An isoleucine, oily among largely polar and charged neighbours, sat on a helix of the target, a ParB/Sulfiredoxin domain-containing protein.

Target sequence: MKVELVAIEWLRAHEETRPKKVRELAKITKKWGCYTKPLLVDRESGSILDGHHRHAVGHILNLVRLPVVLFDYLEDDSITVEPWPNCGLETLTKQDIVQMSISDELYPPKTSRHTTSWNSPPIAESLERLAKSND

The binder was a nanobody, whose framework carries the loops CDR1, CDR2 and CDR3.

Starting sequence: QVQLVESGGGLVQAGGSLRLSCAASRSFQSYPFYGWYRQAPGKQRELVADIWIGGFIDYADSVKGRFTIARDNAKNTAYLQMNSLKPEDTAVYYCNAVSLDSRIKELWGQGTQVTVSS

The two are predicted to dock like this:
């Protein structure tokens, strides 16, 4: 799986963020000057599978692209989703995730949990590069 | 739809002061983040100051001790008090606000010109 840079406006959240976590992540991201972990994203819909706080940080830092890994989510058995314990849902499907991401609503924080066998390589995508529409 | 409106820019002599205001057009949404940016001709836009809900503030090194950012949540307004102005502070100043409570929205004002004459 390859890390790609995609337009931040193409990405679609399905879950709320926690403002305190966004602030803390934004501060450390500014200190590092780069992103160190890609977002996991559905190729077809732009749905964020993992990385909602990194998505919010991208907006806070006025970035125009974010580093992602694109999955053929609905068809890829190597990535799975389930509800977090105590979130109030007994089941949660990939279709539910995509449907929420294209809606005008969001799940509360800590609702979906994605698990994948894919291991992210270390990355260092500079904020200077991410602030530009192209290379 | 919410809009940001900047005001308070103008022409001022070096050593003078200006107070910029940035008002959101609707009072029904909280913004955990406000930022002031500036862009001088031929230069890239730079962060001047930001303020988070909860009172956390950061300043660019070039303005520390001279500029003060504040917010009034009841009025959905952010302020930038600019003291001891220098000709190098001449720029268009932009207000930015980010909503995190629904789909993330970045709001930008149209900018207000600040010109500092020597």

Residues are numbered sequentially along each chain, not by an antibody scheme. Every structure and outcome came from comparing computed interfaces, and none was measured. Each design was made from the running best, initially the starting nanobody, which the model could not place reliably on the target.

Should the binder carry Arg103 to Val in CDR3, the prediction ran, its affinity would fall. A long, positive side chain became short and nonpolar, but neither version had a dependable pose to explain the loss.

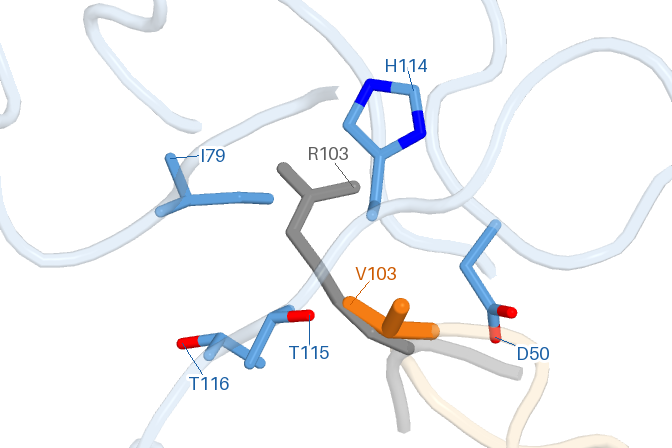
Arg103 to Val is overlaid near target Asp50, Ile79 and His114, with the old side chain gray, the new one orange and target residues blue. The close-ups each come from a single predicted structure, whose polar contacts are dashed; the text counts only contacts that most of the models share.

With Val98 to Leu in CDR3, the binder was predicted to grip the target worse. Leucine added a carbon and moved the branch outward, though what it met remained uncertain.

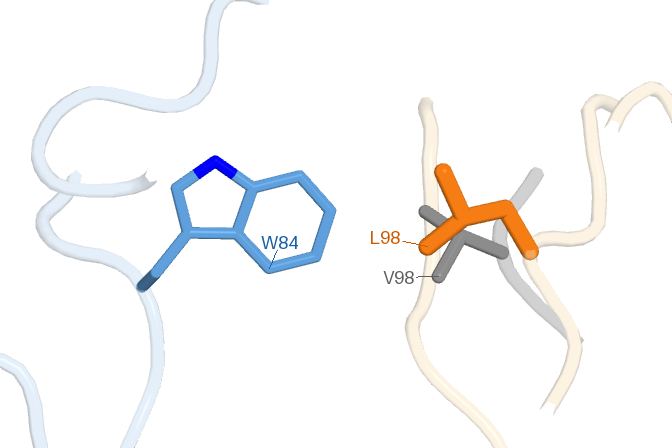
Val98 to Leu is overlaid near target Trp84.

The design with Leu100 to Ile in CDR3 had lower computed affinity than the running best. Only the branching changed, and the pose was still unresolved.

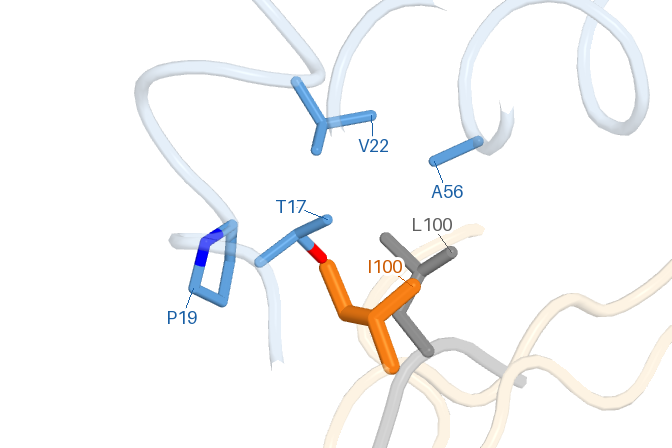
Leu100 to Ile appears with target Thr17, Pro19, Val22 and Ala56.

Per the model, Leu100 to Ala probably impaired recognition of the target. Both reshaping and shortening this leucine had now cost something, suggesting that its shape mattered, although no trustworthy contacts showed why.

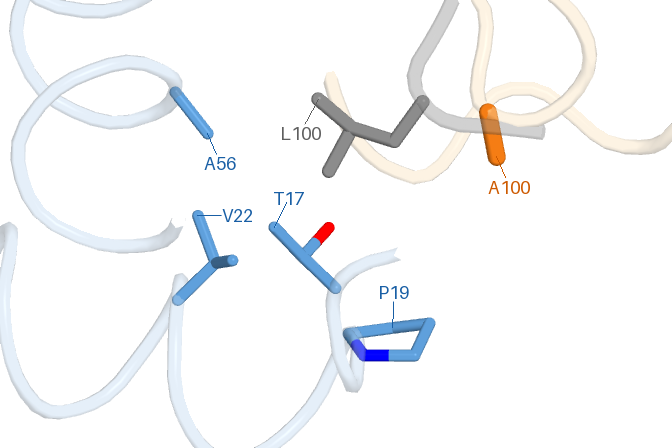
Leu100 to Ala appears with target Thr17, Pro19, Val22 and Ala56.

Following Trp52 to Thr in CDR2, predicted binding was reduced. A broad aromatic ring gave way to a small polar group, with no clear docking before or after.

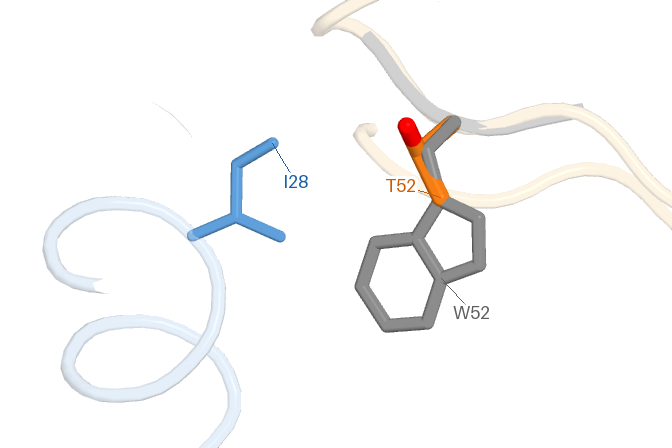
Trp52 to Thr is overlaid near target Ile28.

With Trp52 to Glu, Asp101 to Tyr and Arg103 to Ile introduced, modelled affinity fell. CDR2 gained a negative charge while CDR3 lost charged groups. The pose stayed uncertain, and no single replacement could be blamed.

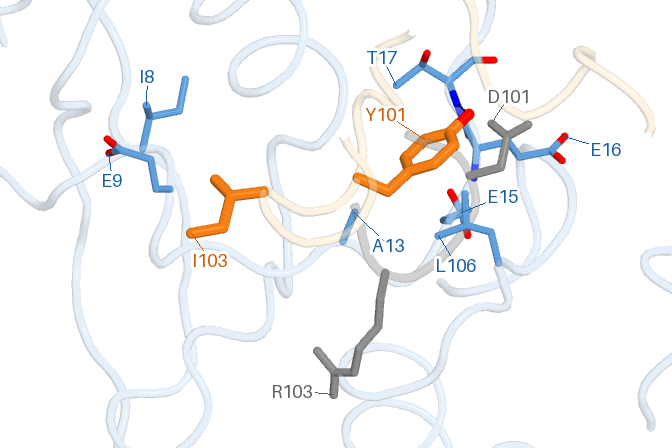
Arg103 to Ile and Asp101 to Tyr are overlaid near target Ala13, Glu15, Glu16 and Leu106.

Were the binder to carry Asp50 to Tyr in CDR2, its affinity was expected to drop. A compact acid became a bulky neutral ring, but neither design docked firmly enough to reveal a cause.

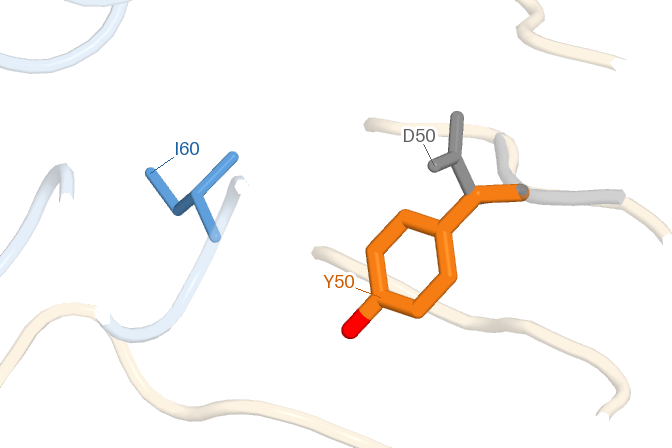
Asp50 to Tyr is overlaid near target Ile60.

With Ile104 to Leu in CDR3, the modelled binder held the target less well. Size and hydrophobicity were preserved, and no reliable contacts accounted for the difference.

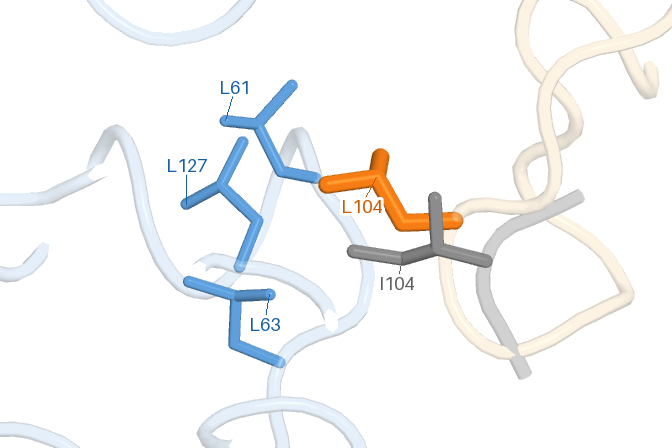
Ile104 to Leu is overlaid near target Leu61, Leu63 and Leu127.

For Phe33 to Met in CDR1, predicted affinity decreased relative to the running best. A rigid ring became a flexible chain, and the binder's placement remained in doubt.

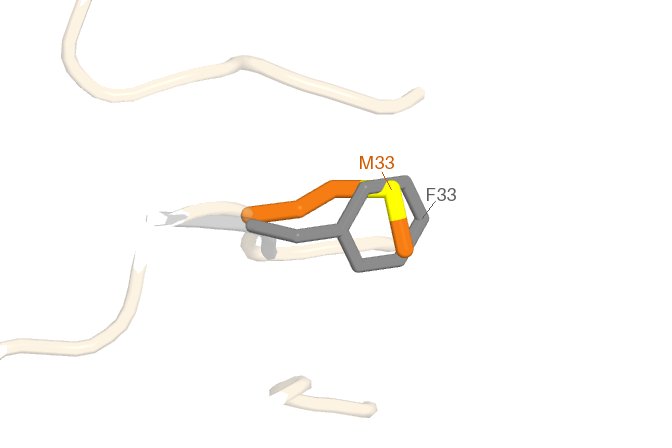
Phe33 to Met is overlaid with no target residue close enough to draw.

According to the model, Trp52 to Gln probably weakened recognition. Like threonine, glutamine put a smaller polar group here, so lost hydrophobic surface may have mattered, though no settled pose supported this. The starting nanobody remained the running best.

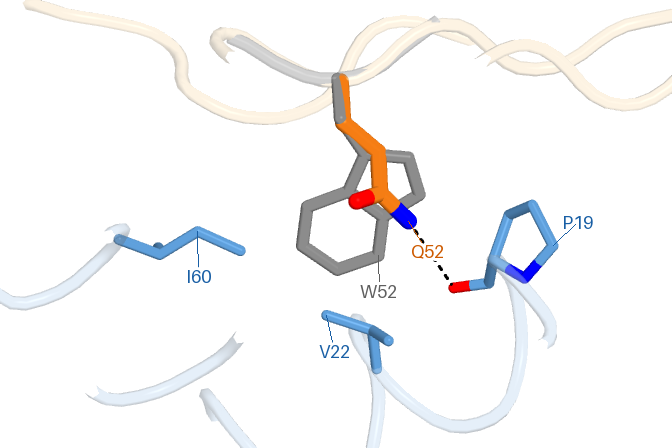
Trp52 to Gln is overlaid near target Pro19, Val22 and Ile60.

Following Ser102 to Gly in CDR3, predicted binding was greatly enhanced, and this design became the running best. The binder now took a definite pose, yet Gly102 only grazed target Glu16 and Leu106, too little to explain the gain. Glycine allows backbone angles that other residues disfavor, so it may have let the loop turn and present its neighbours to the target.

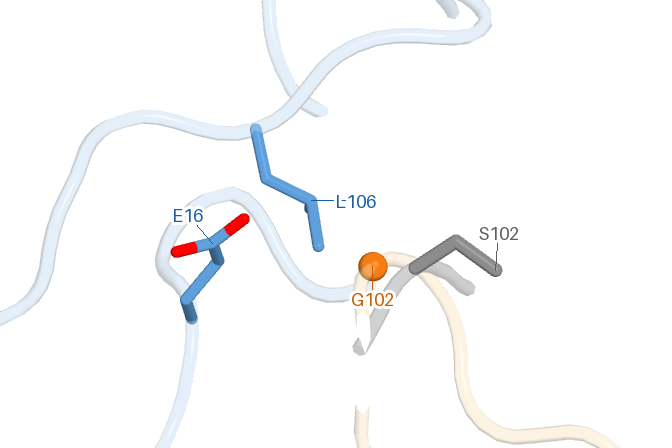
Ser102 to Gly appears with target Glu16 and Leu106.

With Asp58 to Leu introduced in CDR2, computed affinity fell sharply. Asp58 had formed a salt bridge with Lys30 on a target helix. Leucine could not pair with that positive charge, which plausibly explained why the defined pose was lost. The aspartate stayed.

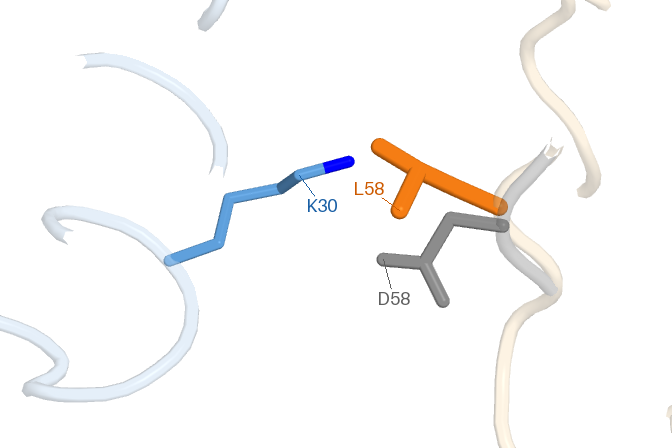
Asp58 to Leu is laid onto the earlier pose beside target Lys30.

Should the binder carry Gly54 to Asp in CDR2, the model indicated, its affinity would rise. The glycine had made no lasting contact, whereas aspartate lay against target Arg23 and formed a salt bridge with it. Offering another acid to this basic helix probably produced the gain, and Asp54 joined Gly102 in the running best.

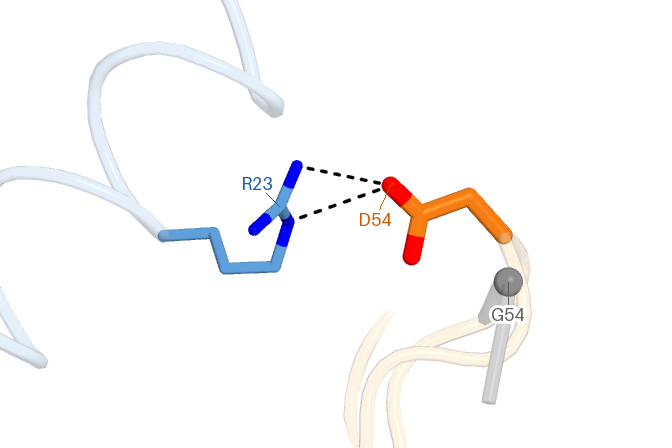
Gly54 to Asp appears with target Arg23.

With Trp52 to Phe, Val98 to Leu and Leu100 to Tyr, the binder was predicted to grip far worse. Trp52 had rested against target Val22, Arg23 and Ile60, Val98 against target Ile60, and Leu100 against target Pro19 and Val22. Afterwards the model found no convincing placement. Larger CDR3 side chains may have crowded this mostly nonpolar patch, but their effect could not be separated from that of the smaller ring at position 52.

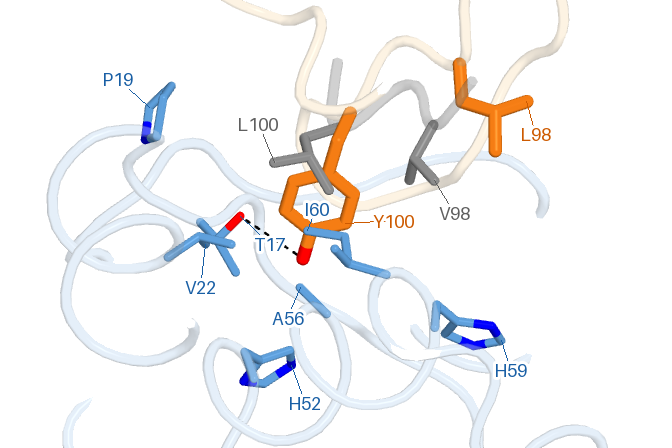
Leu100 to Tyr and Val98 to Leu appear with target Pro19, Val22, His59 and Ile60.

In the design combining Asp50 to Ser, Asp54 to Glu and Leu100 to Tyr, computed affinity dropped far below that of the running best. Ser50 lost the aspartate's salt bridge to target Lys30, while Glu54 kept the bridge to target Arg23 without the earlier packing. Tyr100 still met target Pro19 and Val22, reached Ile60 and hydrogen-bonded to the Thr17 backbone. Elsewhere, binder Trp52 and Ile104 gained contact with target Ala26 and His55 respectively, but framework Tyr37 lost its hydrogen bond to the target's Ile60 backbone. The lost polar links may have outweighed the additions, though no replacement was isolated.

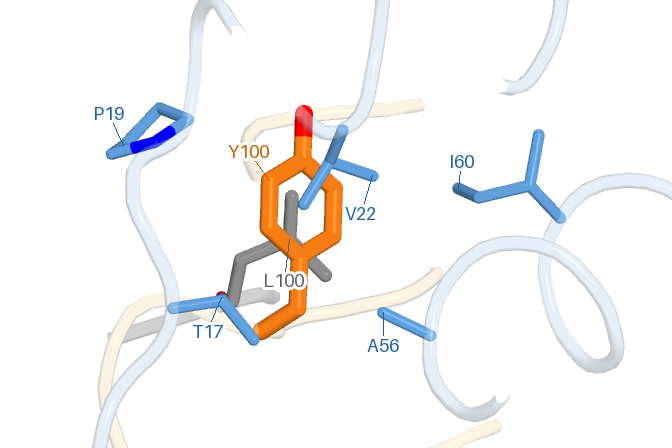
Leu100 to Tyr appears with target Thr17, Pro19, Val22, Ala56 and Ile60.

Per the model, Phe33 to Ile probably impaired recognition severely. The ring had leaned on target Ile60, and with isoleucine the pose became unreliable. A shorter side chain branched near the backbone may have been unable to make that contact, hydrophobic though it was.

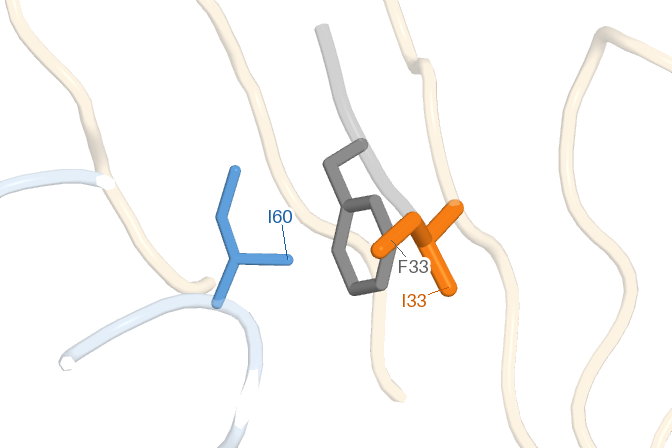
Phe33 to Ile appears with target Ile60.

Following Phe33 to Lys, Trp52 to Leu and Arg103 to Leu, predicted binding was enhanced, and all three entered the running best. Lys33 preserved the packing against target Ile60 and added hydrogen bonds to its backbone and to target Asn62, work suited to a long hydrocarbon stem with an amine tip. Leu52 gave up the tryptophan's contacts with target Val22, Arg23 and Ile60 and settled against Lys27. Arg103 had touched target Leu106 and hydrogen-bonded to the backbone of Ala13, Met100, Ser101, Ser103 and Glu105, but lay near the like charge of target Arg12. Leu103 shed both the bonds and that likely repulsion, nestling against target Asp104 and Leu106.

Nearby, binder Tyr37 moved its hydrogen bond from target Ile60 to Asn62. Binder Ile53 took over the packing against target Arg23 from Asp54, which now lay near the negative target Glu24. The gain belonged to the combination, since none of these replacements was tested alone.

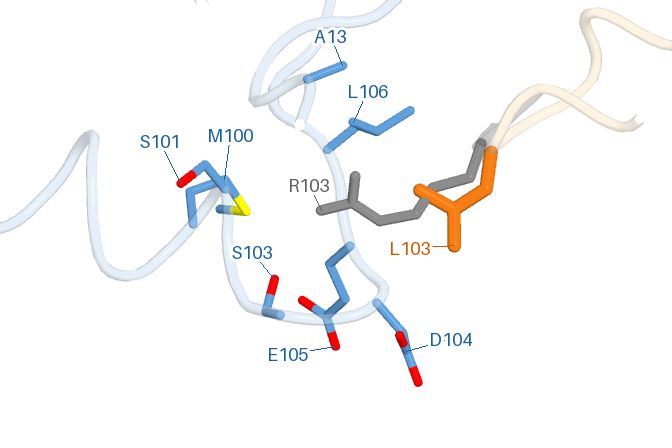
Arg103 to Leu appears with target Ala13, Asp104, Glu105 and Leu106.

With Leu103 to Ala introduced, modelled affinity fell steeply. Alanine lost the contact with target Asp104 and scarcely reached Leu106. Farther away, binder Asp54 lost its salt bridge to target Arg23, and binder Glu106 its packing against target His59. In this pose, the leucine's bulk apparently helped steady the wider interface, and it was retained.

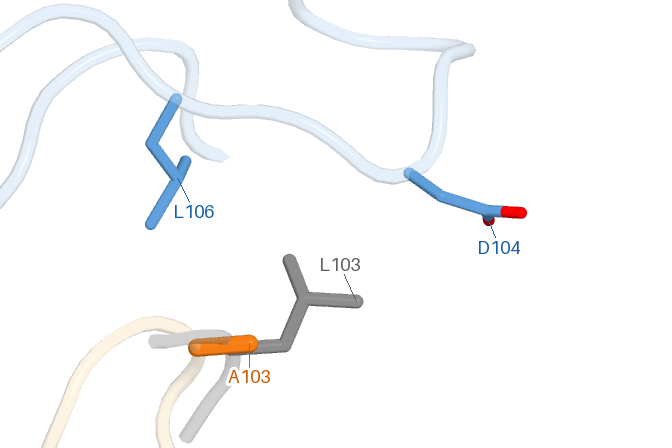
Leu103 to Ala appears with target Asp104 and Leu106.

The best design overall carried Phe33 to Lys, Trp52 to Leu, Gly54 to Asp, Ser102 to Gly and Arg103 to Leu. Its interface was modelled with confidence, and its predicted binding far exceeded that of the starting nanobody.

Final sequence: QVQLVESGGGLVQAGGSLRLSCAASRSFQSYPKYGWYRQAPGKQRELVADILIDGFIDYADSVKGRFTIARDNAKNTAYLQMNSLKPEDTAVYYCNAVSLDGLIKELWGQGTQVTVSS

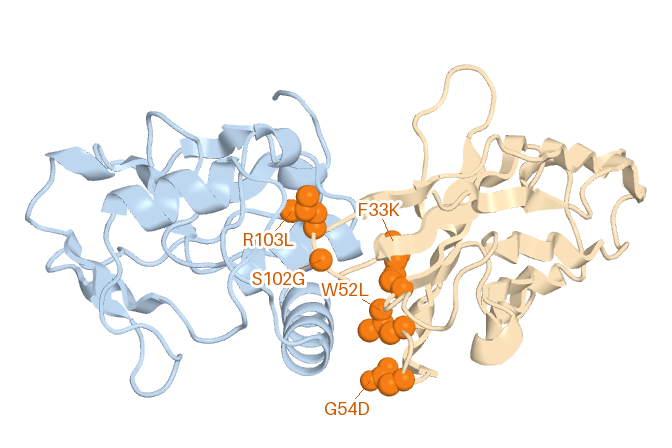
The whole complex shows the target in pale blue and the binder in pale orange, with side chains that differ from the start as orange spheres.

The predictions favored acids in CDR2 facing the target's basic helix: binder Asp50 and Asp58 paired with target Lys30, and Asp54 with target Arg23 and Lys27. Nonpolar side chains accompanied them, with binder Leu52 and Phe56 against Lys27 and Ile53 against Arg23. Around target His59, Ile60 and Asn62, the model favored packing combined with hydrogen bonds. Binder Lys33 supplied both, while Tyr37, Asn96 and Glu106 also bonded to Asn62 and Trp108 rested against it.

In CDR3, the predictions favored glycine at position 102 and medium-sized aliphatic residues around it: Val98 on target His59 and Ile60, Leu100 on target Val22, Leu103 on target Asp104 and Leu106, and Ile104 on target Ala56 and His59. They disfavored removing the acids that faced Lys30, placing small polar residues at binder position 52, shrinking position 103, or altering Leu100. Even conservative hydrophobic replacements fared worse at binder positions 33, 98, 100 and 104, suggesting that the modelled target wanted a particular shape and reach as well as an oily surface.